The target is a 2'-5' RNA ligase family protein from Clostridium: MYAVDLFLDEKSSEYIKSIWRELSKNKIGSGLDNVKLLEPHITLAIYDEINNLDDFINRLRDFSKGLKSMKSRFDILGSFPTTGTCLISPMITEEILSMHRDFYKVMKDYDYSAREFYKPERWNPHCSLASGLSLEELKKVLDYALNVFVPFEGAFYGIGLYDLKTDKLGKVIKSKRLF

The starting design is a 94-residue minibinder: SFALEFDEDDTDEEILRDLRIVAANALGASYSKLSPEQKAEVRKFAEFAIANRGKIVVDYGPPKDGLLPPSPENIRIVIRNDGNRLRLELERDR

This is the structural model for those sequences.
């Protein structure tokens, strides 16, 4: 499965990585700090299949040349209960929504395998702290995060394409960056 | 820069695909626009990576401070854009 990810500034990324490490130190979470070369990110799209990676990456490269830094405040701590995800979320700005719509316009030919909850009008932008958790594990992570999370001002810059392998629960176990 | 590792779960086809992609990305172009010589070099490095699964780290993308060091047991394939030229190198530990 393939993910298109938007990255955060260095300071925000280091803060989120520190939370990932503390979750693992406390033997909770989903071990995101142990996924080699995984960076804190907001997923713009997930594709189950991409039938022409060369063309997709050419379009992504061109899209990325027009991509500008976008500021947002991260002040929401939450969860997706159905996927066992603990997350932080940015304020949803018109600039972020417009960029997201423009991405799907560029990648229109690949919508055949694009996951619905990342498409325009169905997207909840988020940065994961853990995923694929049981209810009891999710409660523990949320309890921890509520005690340590501090809202911050961040900026988005840079975009990448990942080939992801997941376990049966949807937990990312291997990541390859292709762009 | 980025790094890419191959293990026993990676198929020969995936390794070849991935090396084609990152080599093309180093030039800011599609693989089809590489010269025959560049394509031959990519295939040669892919065959080497296939033969040495679990020992290969591919370092690619724009130059950046803090490149991952090679491990004593790993061979690094370095893919760079050097003045509009694709450069592929094997780096051994020291």
């Amino acid at each position: 499965m393939y993910a298109v990810d938007l990255f955060l500034d260095e300071k925000s990324s280091e803060y989120i990585k520190s939370i990932w490490r503390e979750l693992s130190k406390n033997k909770i979470g989903s071990g995101l700090d142990n996924v080699k070369l995984l960076e804190p990110h907001i997923t713009l799209a997930i594709y189950d299949e991409i039938n022409n990676l060369d063309d997709f990456i050419n379009r992504l490269r061109d899209f990325s040349k027009g991509l500008k830094s976008m500021k947002s405040r991260f002040d929401i701590l939450g969860s997706f209960p159905t996927t066992g995800t603990c997350l932080i979320s940015p304020m949803i700005t018109e600039e972020i929504l417009s960029m997201h719509r423009d991405f799907y316009k560029v990648m229109k030919d690949y919508d055949y395998s694009a996951r619905e909850f990342y498409k325009p009008e169905r997207w909840n932008p988020h940065c994961s702290l853990a995923s694929g958790l049981s209810l009891e594990e999710l409660k523990k992570v949320l309890d921890y995060a509520l005690n340590v999370f501090v809202p911050f001002e961040g900026a988005f810059y840079g975009i990448g394409l990942y080939d992801l392998k997941t376990d049966k629960l949807g937990k990312v176990i291997k990541s390859k960056r292709l762009f | 820069s980025f790094a890419l590792e191959f293990d026993e779960d990676d198929t020969d086809e995936e390794i070849l695909r991935d090396l084609r992609i990152v080599a093309a990305n180093a030039l800011g172009a599609s693989y089809s626009k590489l010269s025959p010589e560049q394509k031959a070099e990519v295939r040669k490095f892919a065959e080497f990576a296939i033969a040495n699964r679990g020992k290969i780290v591919v370092d690619y993308g724009p130059p950046k401070d803090g490149l991952l060091p090679p491990s004593p047991e790993n061979i690094r394939i370095v893919i760079r854009n050097d003045g509009n030229r694709l450069r592929l190198e094997l780096e051994r530990d020291r």

The site spans a target helix bearing L53, I57 and R61, lysine-rich strands bearing K165, K174 and K176, and a loop bearing K36 and L37. The binder meets it mainly through its first strand, its first helix and the adjoining loops. All structures and binding outcomes here are computed rather than measured. Mutations always refer to the binder.

## Trial 1: V22Y+S30Y

Binder V22, in the first helix, has no stable target contact, and loop residue S30 grazes target N58 and R61. From what the model says, the pair likely diminishes binding greatly. No reliable pose emerges, so crowding by the tyrosines is only a guess.

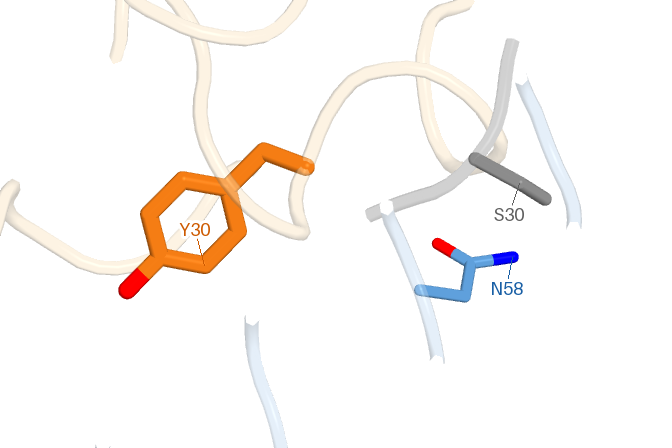
S30Y near target N58, overlaid on the earlier pose, with the old side chain gray, the new orange and target residues blue. Each close-up shows one of several predicted models, with close polar atoms joined by dashes; some don't hold up in repeat predictions, and the text doesn't count them.

## Trial 2: N25E+A29Y

Binder helix residue N25 hydrogen-bonds to target R61 and the L178 backbone, while the binder's A29 backbone also bonds to R61. This variant is thought to leave the binder less able to bind. Its placement is uncertain. Glutamate cannot donate a hydrogen bond as asparagine does, though the tyrosine could also be responsible.

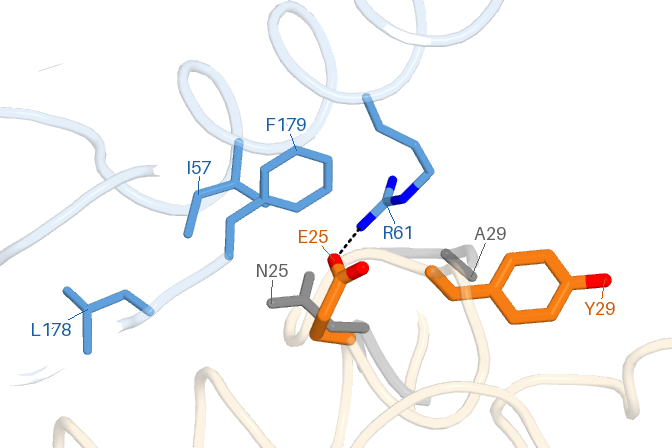
N25E+A29Y with target I57, R61, L178 and F179.

## Trial 3: D10W+E14W

Binder loop residue D10 forms salt bridges with target K174 and K176, and helix residue E14 with target K165. Grafting both tryptophans onto the current lead is predicted to loosen its grip sharply. The model cannot place the variant confidently. Bulky neutral rings probably suit these lysines less than acids do.

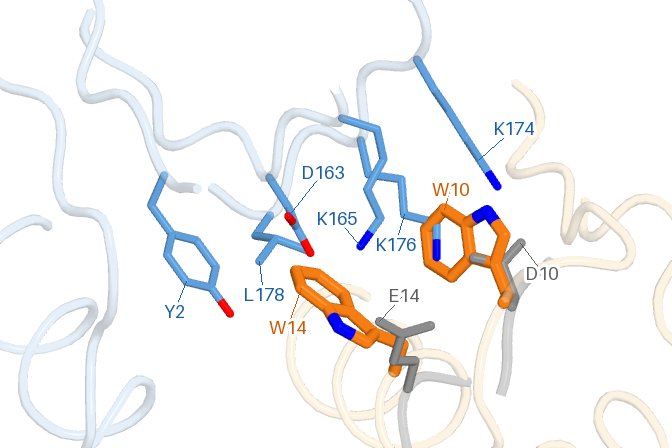
D10W+E14W overlaid on the earlier pose, near target K165, K174 and K176.

## Trial 4: D10E+I21L

Binder D10 pairs with target K174 and K176, and helix residue I21 rests against target L53, I57 and L178. The model suggests essentially no effect on binding, so the starting design stays. E10 keeps the salt bridges, while L21 trades target L178 for D54. Both mutations preserve side-chain character, which may explain the tolerance.

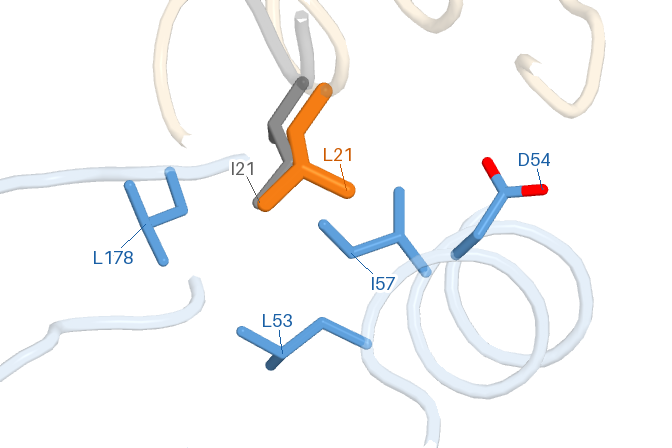
I21L with target L53, D54, I57 and L178.

## Trial 5: D18N+S30E

Binder helix residue D18 forms a salt bridge with target K176, and S30 lies at the edge of target N58 and R61. The variant is expected to be far less able to bind, and it has no dependable pose. Removing D18's charge could be costly, as could placing an acid near target D54 and D55.

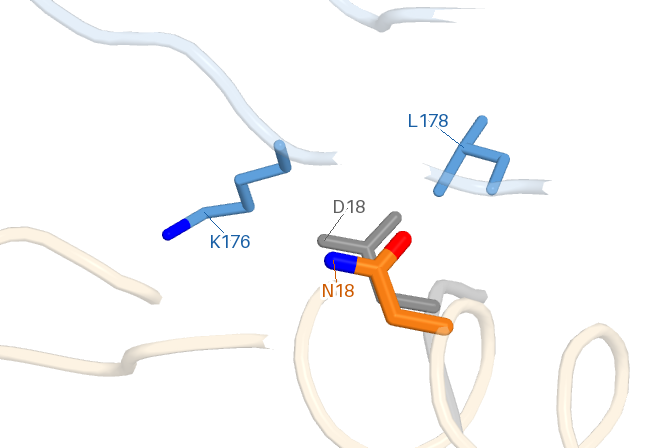
D18N with target K176 and L178.

## Trial 6: A3I

Binder A3, in the first strand, sits against target L37. Adding A3I leaves the predicted grip about unchanged, and it is not kept. I3 still meets L37. Binder F2 gains contact with target F179, and binder S30 bonds to target N58, without evident benefit.

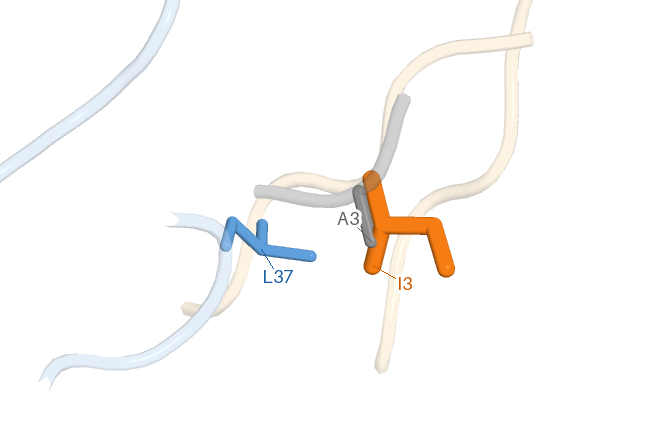
A3I beside target L37.

## Trial 7: N25S+N84D

Binder N25 links target R61 and the L178 backbone, while loop residue N84 has no lasting contact. According to the model, the pair likely diminishes binding, and no clear pose results. Serine may be too short for that link. Both N25 replacements fare poorly, but neither is tested alone.

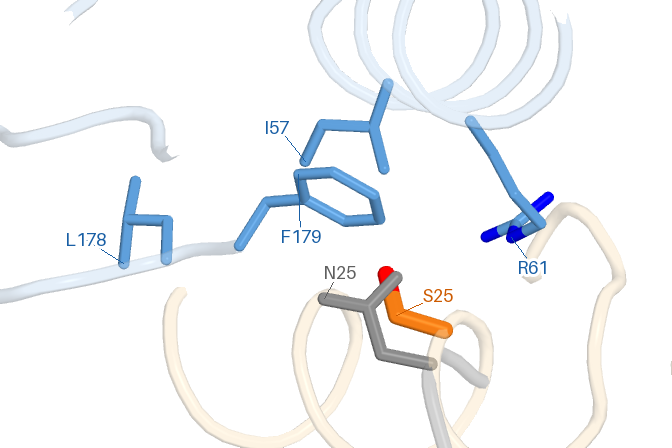
N25S with target I57, R61, L178 and F179.

## Trial 8: E5Y

Binder loop residue E5 lies against target K36 and forms a salt bridge with it. E5Y is predicted to leave the binder better able to bind, and it becomes the current lead. Y5 only brushes target K36, L37 and K176, while binder R17 now sits near the similarly charged K176. These contacts do not explain the gain.

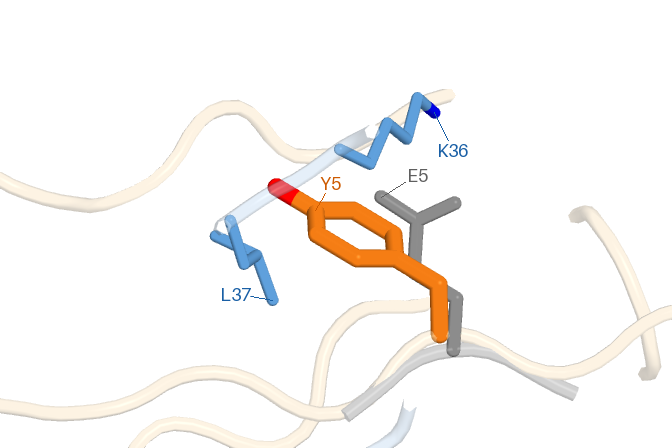
E5Y with target K36 and L37.

## Trial 9: Y5S

Binder Y5 lightly touches target K36, L37 and K176. Putting serine here loosens the modelled grip, so tyrosine stays. S5 hydrogen-bonds to target K36, and binder F2 reaches target F179. Since glutamate and serine both engage K36 yet trail tyrosine, a polar link there seems to be worth little.

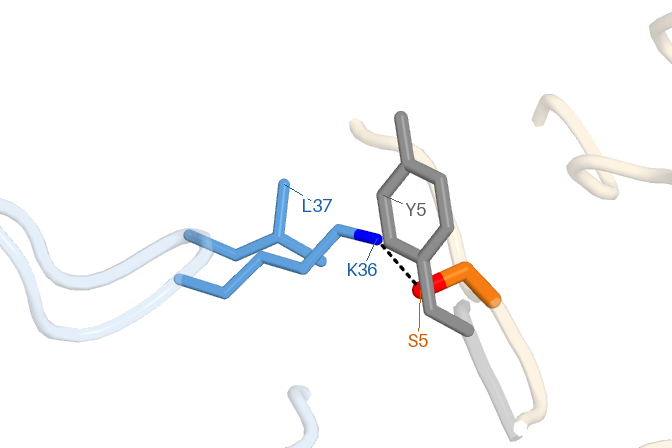
Y5S with target K36 and L37.

## Trial 10: I21L+S30K

Binder I21 contacts target L53, I57 and L178, while S30 skims target N58 and R61. From what the model says, the pair likely enhances binding, and both mutations are carried forward.

L21 meets target L53, D54 and I57. K30 lies along target D54, D55 and N58, forming a salt bridge with D55. Binder N25 gains packing and the G28 backbone bonds to target R61, although binder N25 and Y60 lose their bonds to the target backbone. Since I21L made no difference alongside D10E, lysine beside this acidic patch is the likelier contributor, but it is not isolated.

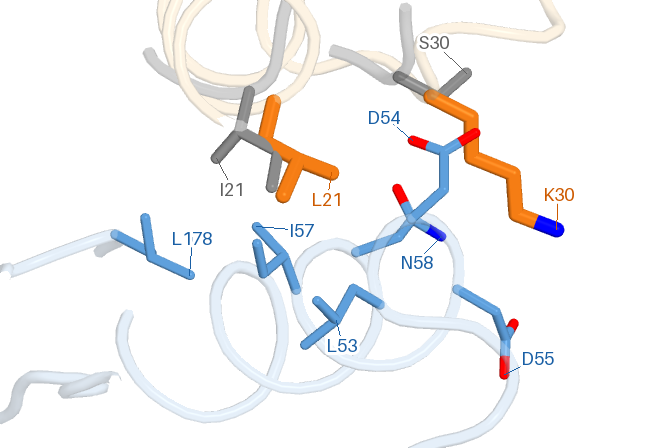
I21L+S30K with target L53, D54, D55, I57 and N58.

## Trial 11: A3I+K33E

Binder A3 touches target L37, and loop residue K33 has no steady partner. The variant is thought to be better able to bind, and it becomes the current lead. I3 keeps the L37 contact, and E33 makes none. Binder Y60 regains its bond to the target R177 backbone, while binder K30 loses target D55. A3I alone was neutral earlier, so the gain may depend on K33E or the changed background.

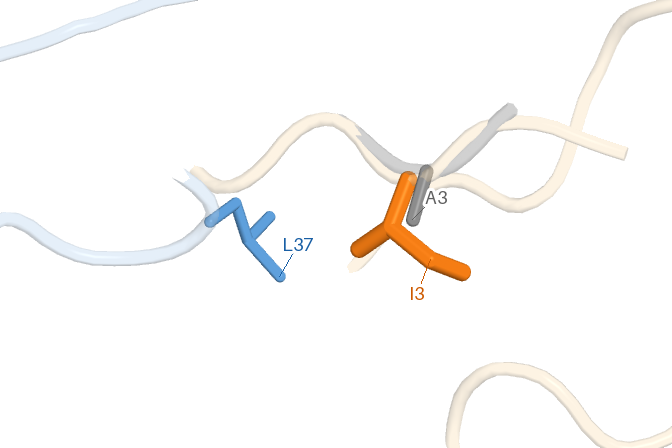
A3I with target L37.

## Trial 12: P69M+N74G

Neither binder loop residue, P69 or N74, consistently touches the target. Grafting both mutations onto the current lead improves its predicted grip, and both are kept. M69 now rests on target L37, while G74 has no stable contact. Added hydrophobic cover is a plausible reason, though altered loop flexibility may contribute.

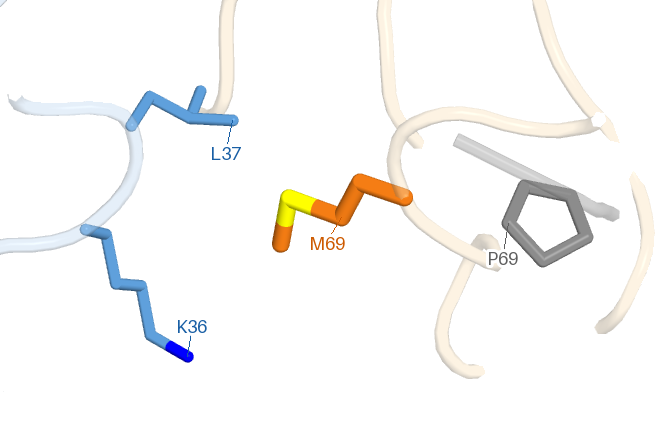
P69M near target K36 and L37, with the old binder overlaid on the new pose.

## Trial 13: F2I+D10N

Binder strand residue F2 lies against target R177, and D10 pairs with target K174 and K176. The model indicates that the pair likely diminishes binding. I2 contacts target R177 and F179, but N10 only grazes K176. The lost salt bridges may outweigh the gains, which include one between binder D9 and target K174.

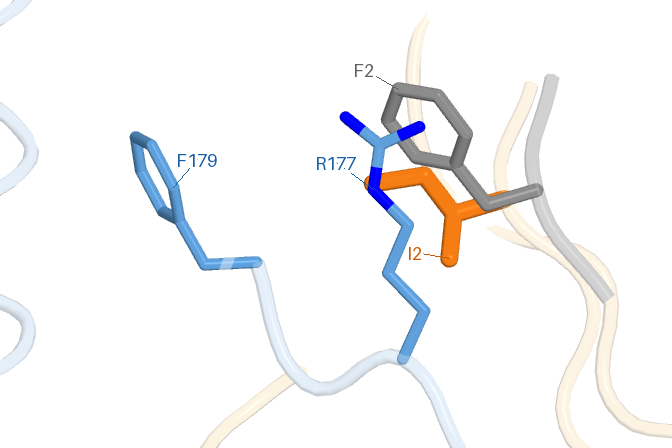
F2I with target R177 and F179.

## Trial 14: F2E+G28D

Binder F2 contacts target R177, and the backbone of loop residue G28 bonds to target R61. This variant is predicted to be far less able to bind. Each acid forms a salt bridge with its neighboring arginine, but binder V22, N25 and S32 lose contacts with target L178, F179 and D54, respectively. The new charge pairs may not repay the loss of a hydrophobic ring or of glycine's backbone freedom.

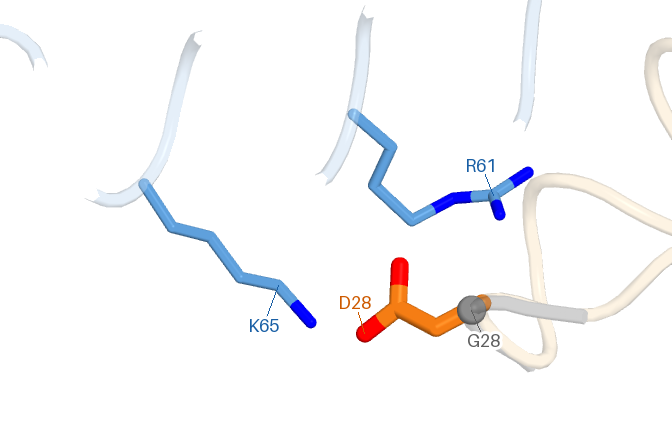
G28D with target R61 and K65.

## Trial 15: D10Y+Y60S

Binder D10 bridges target K174 and K176, and Y60, in the second strand, bonds to the target R177 backbone. Together the mutations loosen the computed grip. Y10 lies against the lysines without balancing their charge, and S60 loses contact. Either loss could account for the decline.

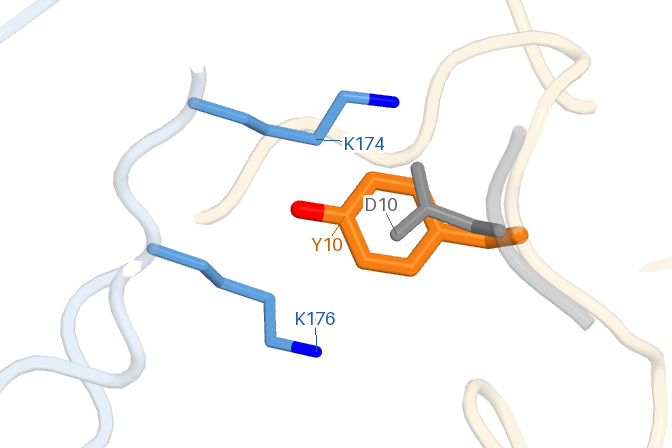
D10Y with target K174 and K176.

## Trial 16: F6V+A29I

In the binder's loops, F6 rests on target K176 and A29 just reaches target R61. By the model's account, the pair likely diminishes binding. The I29 backbone bonds to R61, but V6 has no steady contact and binder V22 loses target L178. Reduced packing is a plausible cause.

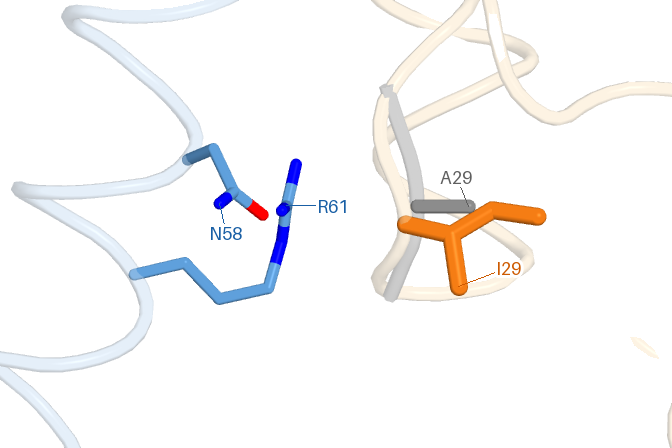
A29I with target N58 and R61.

## Trial 17: E14D

Binder E14 pairs with target K165 but also sits near the acidic target D163. The variant is expected to be about as able to bind, so E14 stays. D14 only brushes target K176. Losing an attraction and a repulsion together may roughly cancel out.

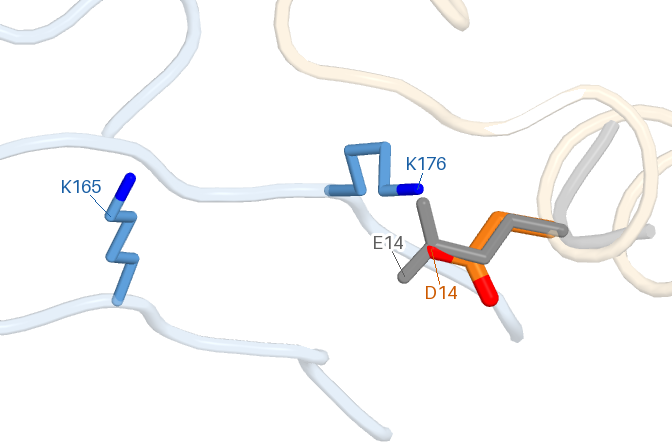
E14D with target K165 and K176.

## The resulting design

The best design comes from trial 12 and carries A3I+E5Y+I21L+S30K+K33E+P69M+N74G. Its interface is confidently modelled, and it is predicted to bind far better than the start.

Its sequence is: SFILYFDEDDTDEEILRDLRLVAANALGAKYSELSPEQKAEVRKFAEFAIANRGKIVVDYGPPKDGLLMPSPEGIRIVIRNDGNRLRLELERDR

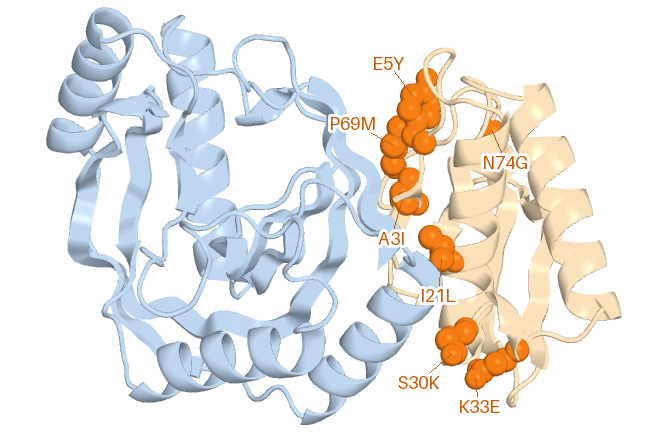
The whole final complex, with the target pale blue, the binder pale orange and side chains that differ from the start as orange spheres.

## What this target wants

The predictions favor acids at binder positions 7, 10 and 18, facing target K174 and K176, with either aspartate or glutamate at 10. They favor hydrophobic side chains at binder positions 3 and 69 against target L37, and at 21 against target L53 and I57. The preferred binder also keeps F2 and Y60 at target R177, F6 at target K176, and N25 and G28 at target R61. It has lysine at 30, beside target D54, and tyrosine at 5 for reasons that remain unclear.

The predictions discourage neutralizing binder D10 or D18, replacing N25, shrinking the interface aromatics, and placing tyrosine or glutamate at 30. Most of this evidence comes from paired mutations, so individual assignments are tentative. An added salt bridge or hydrogen bond is, by itself, a poor guide to predicted binding at this site.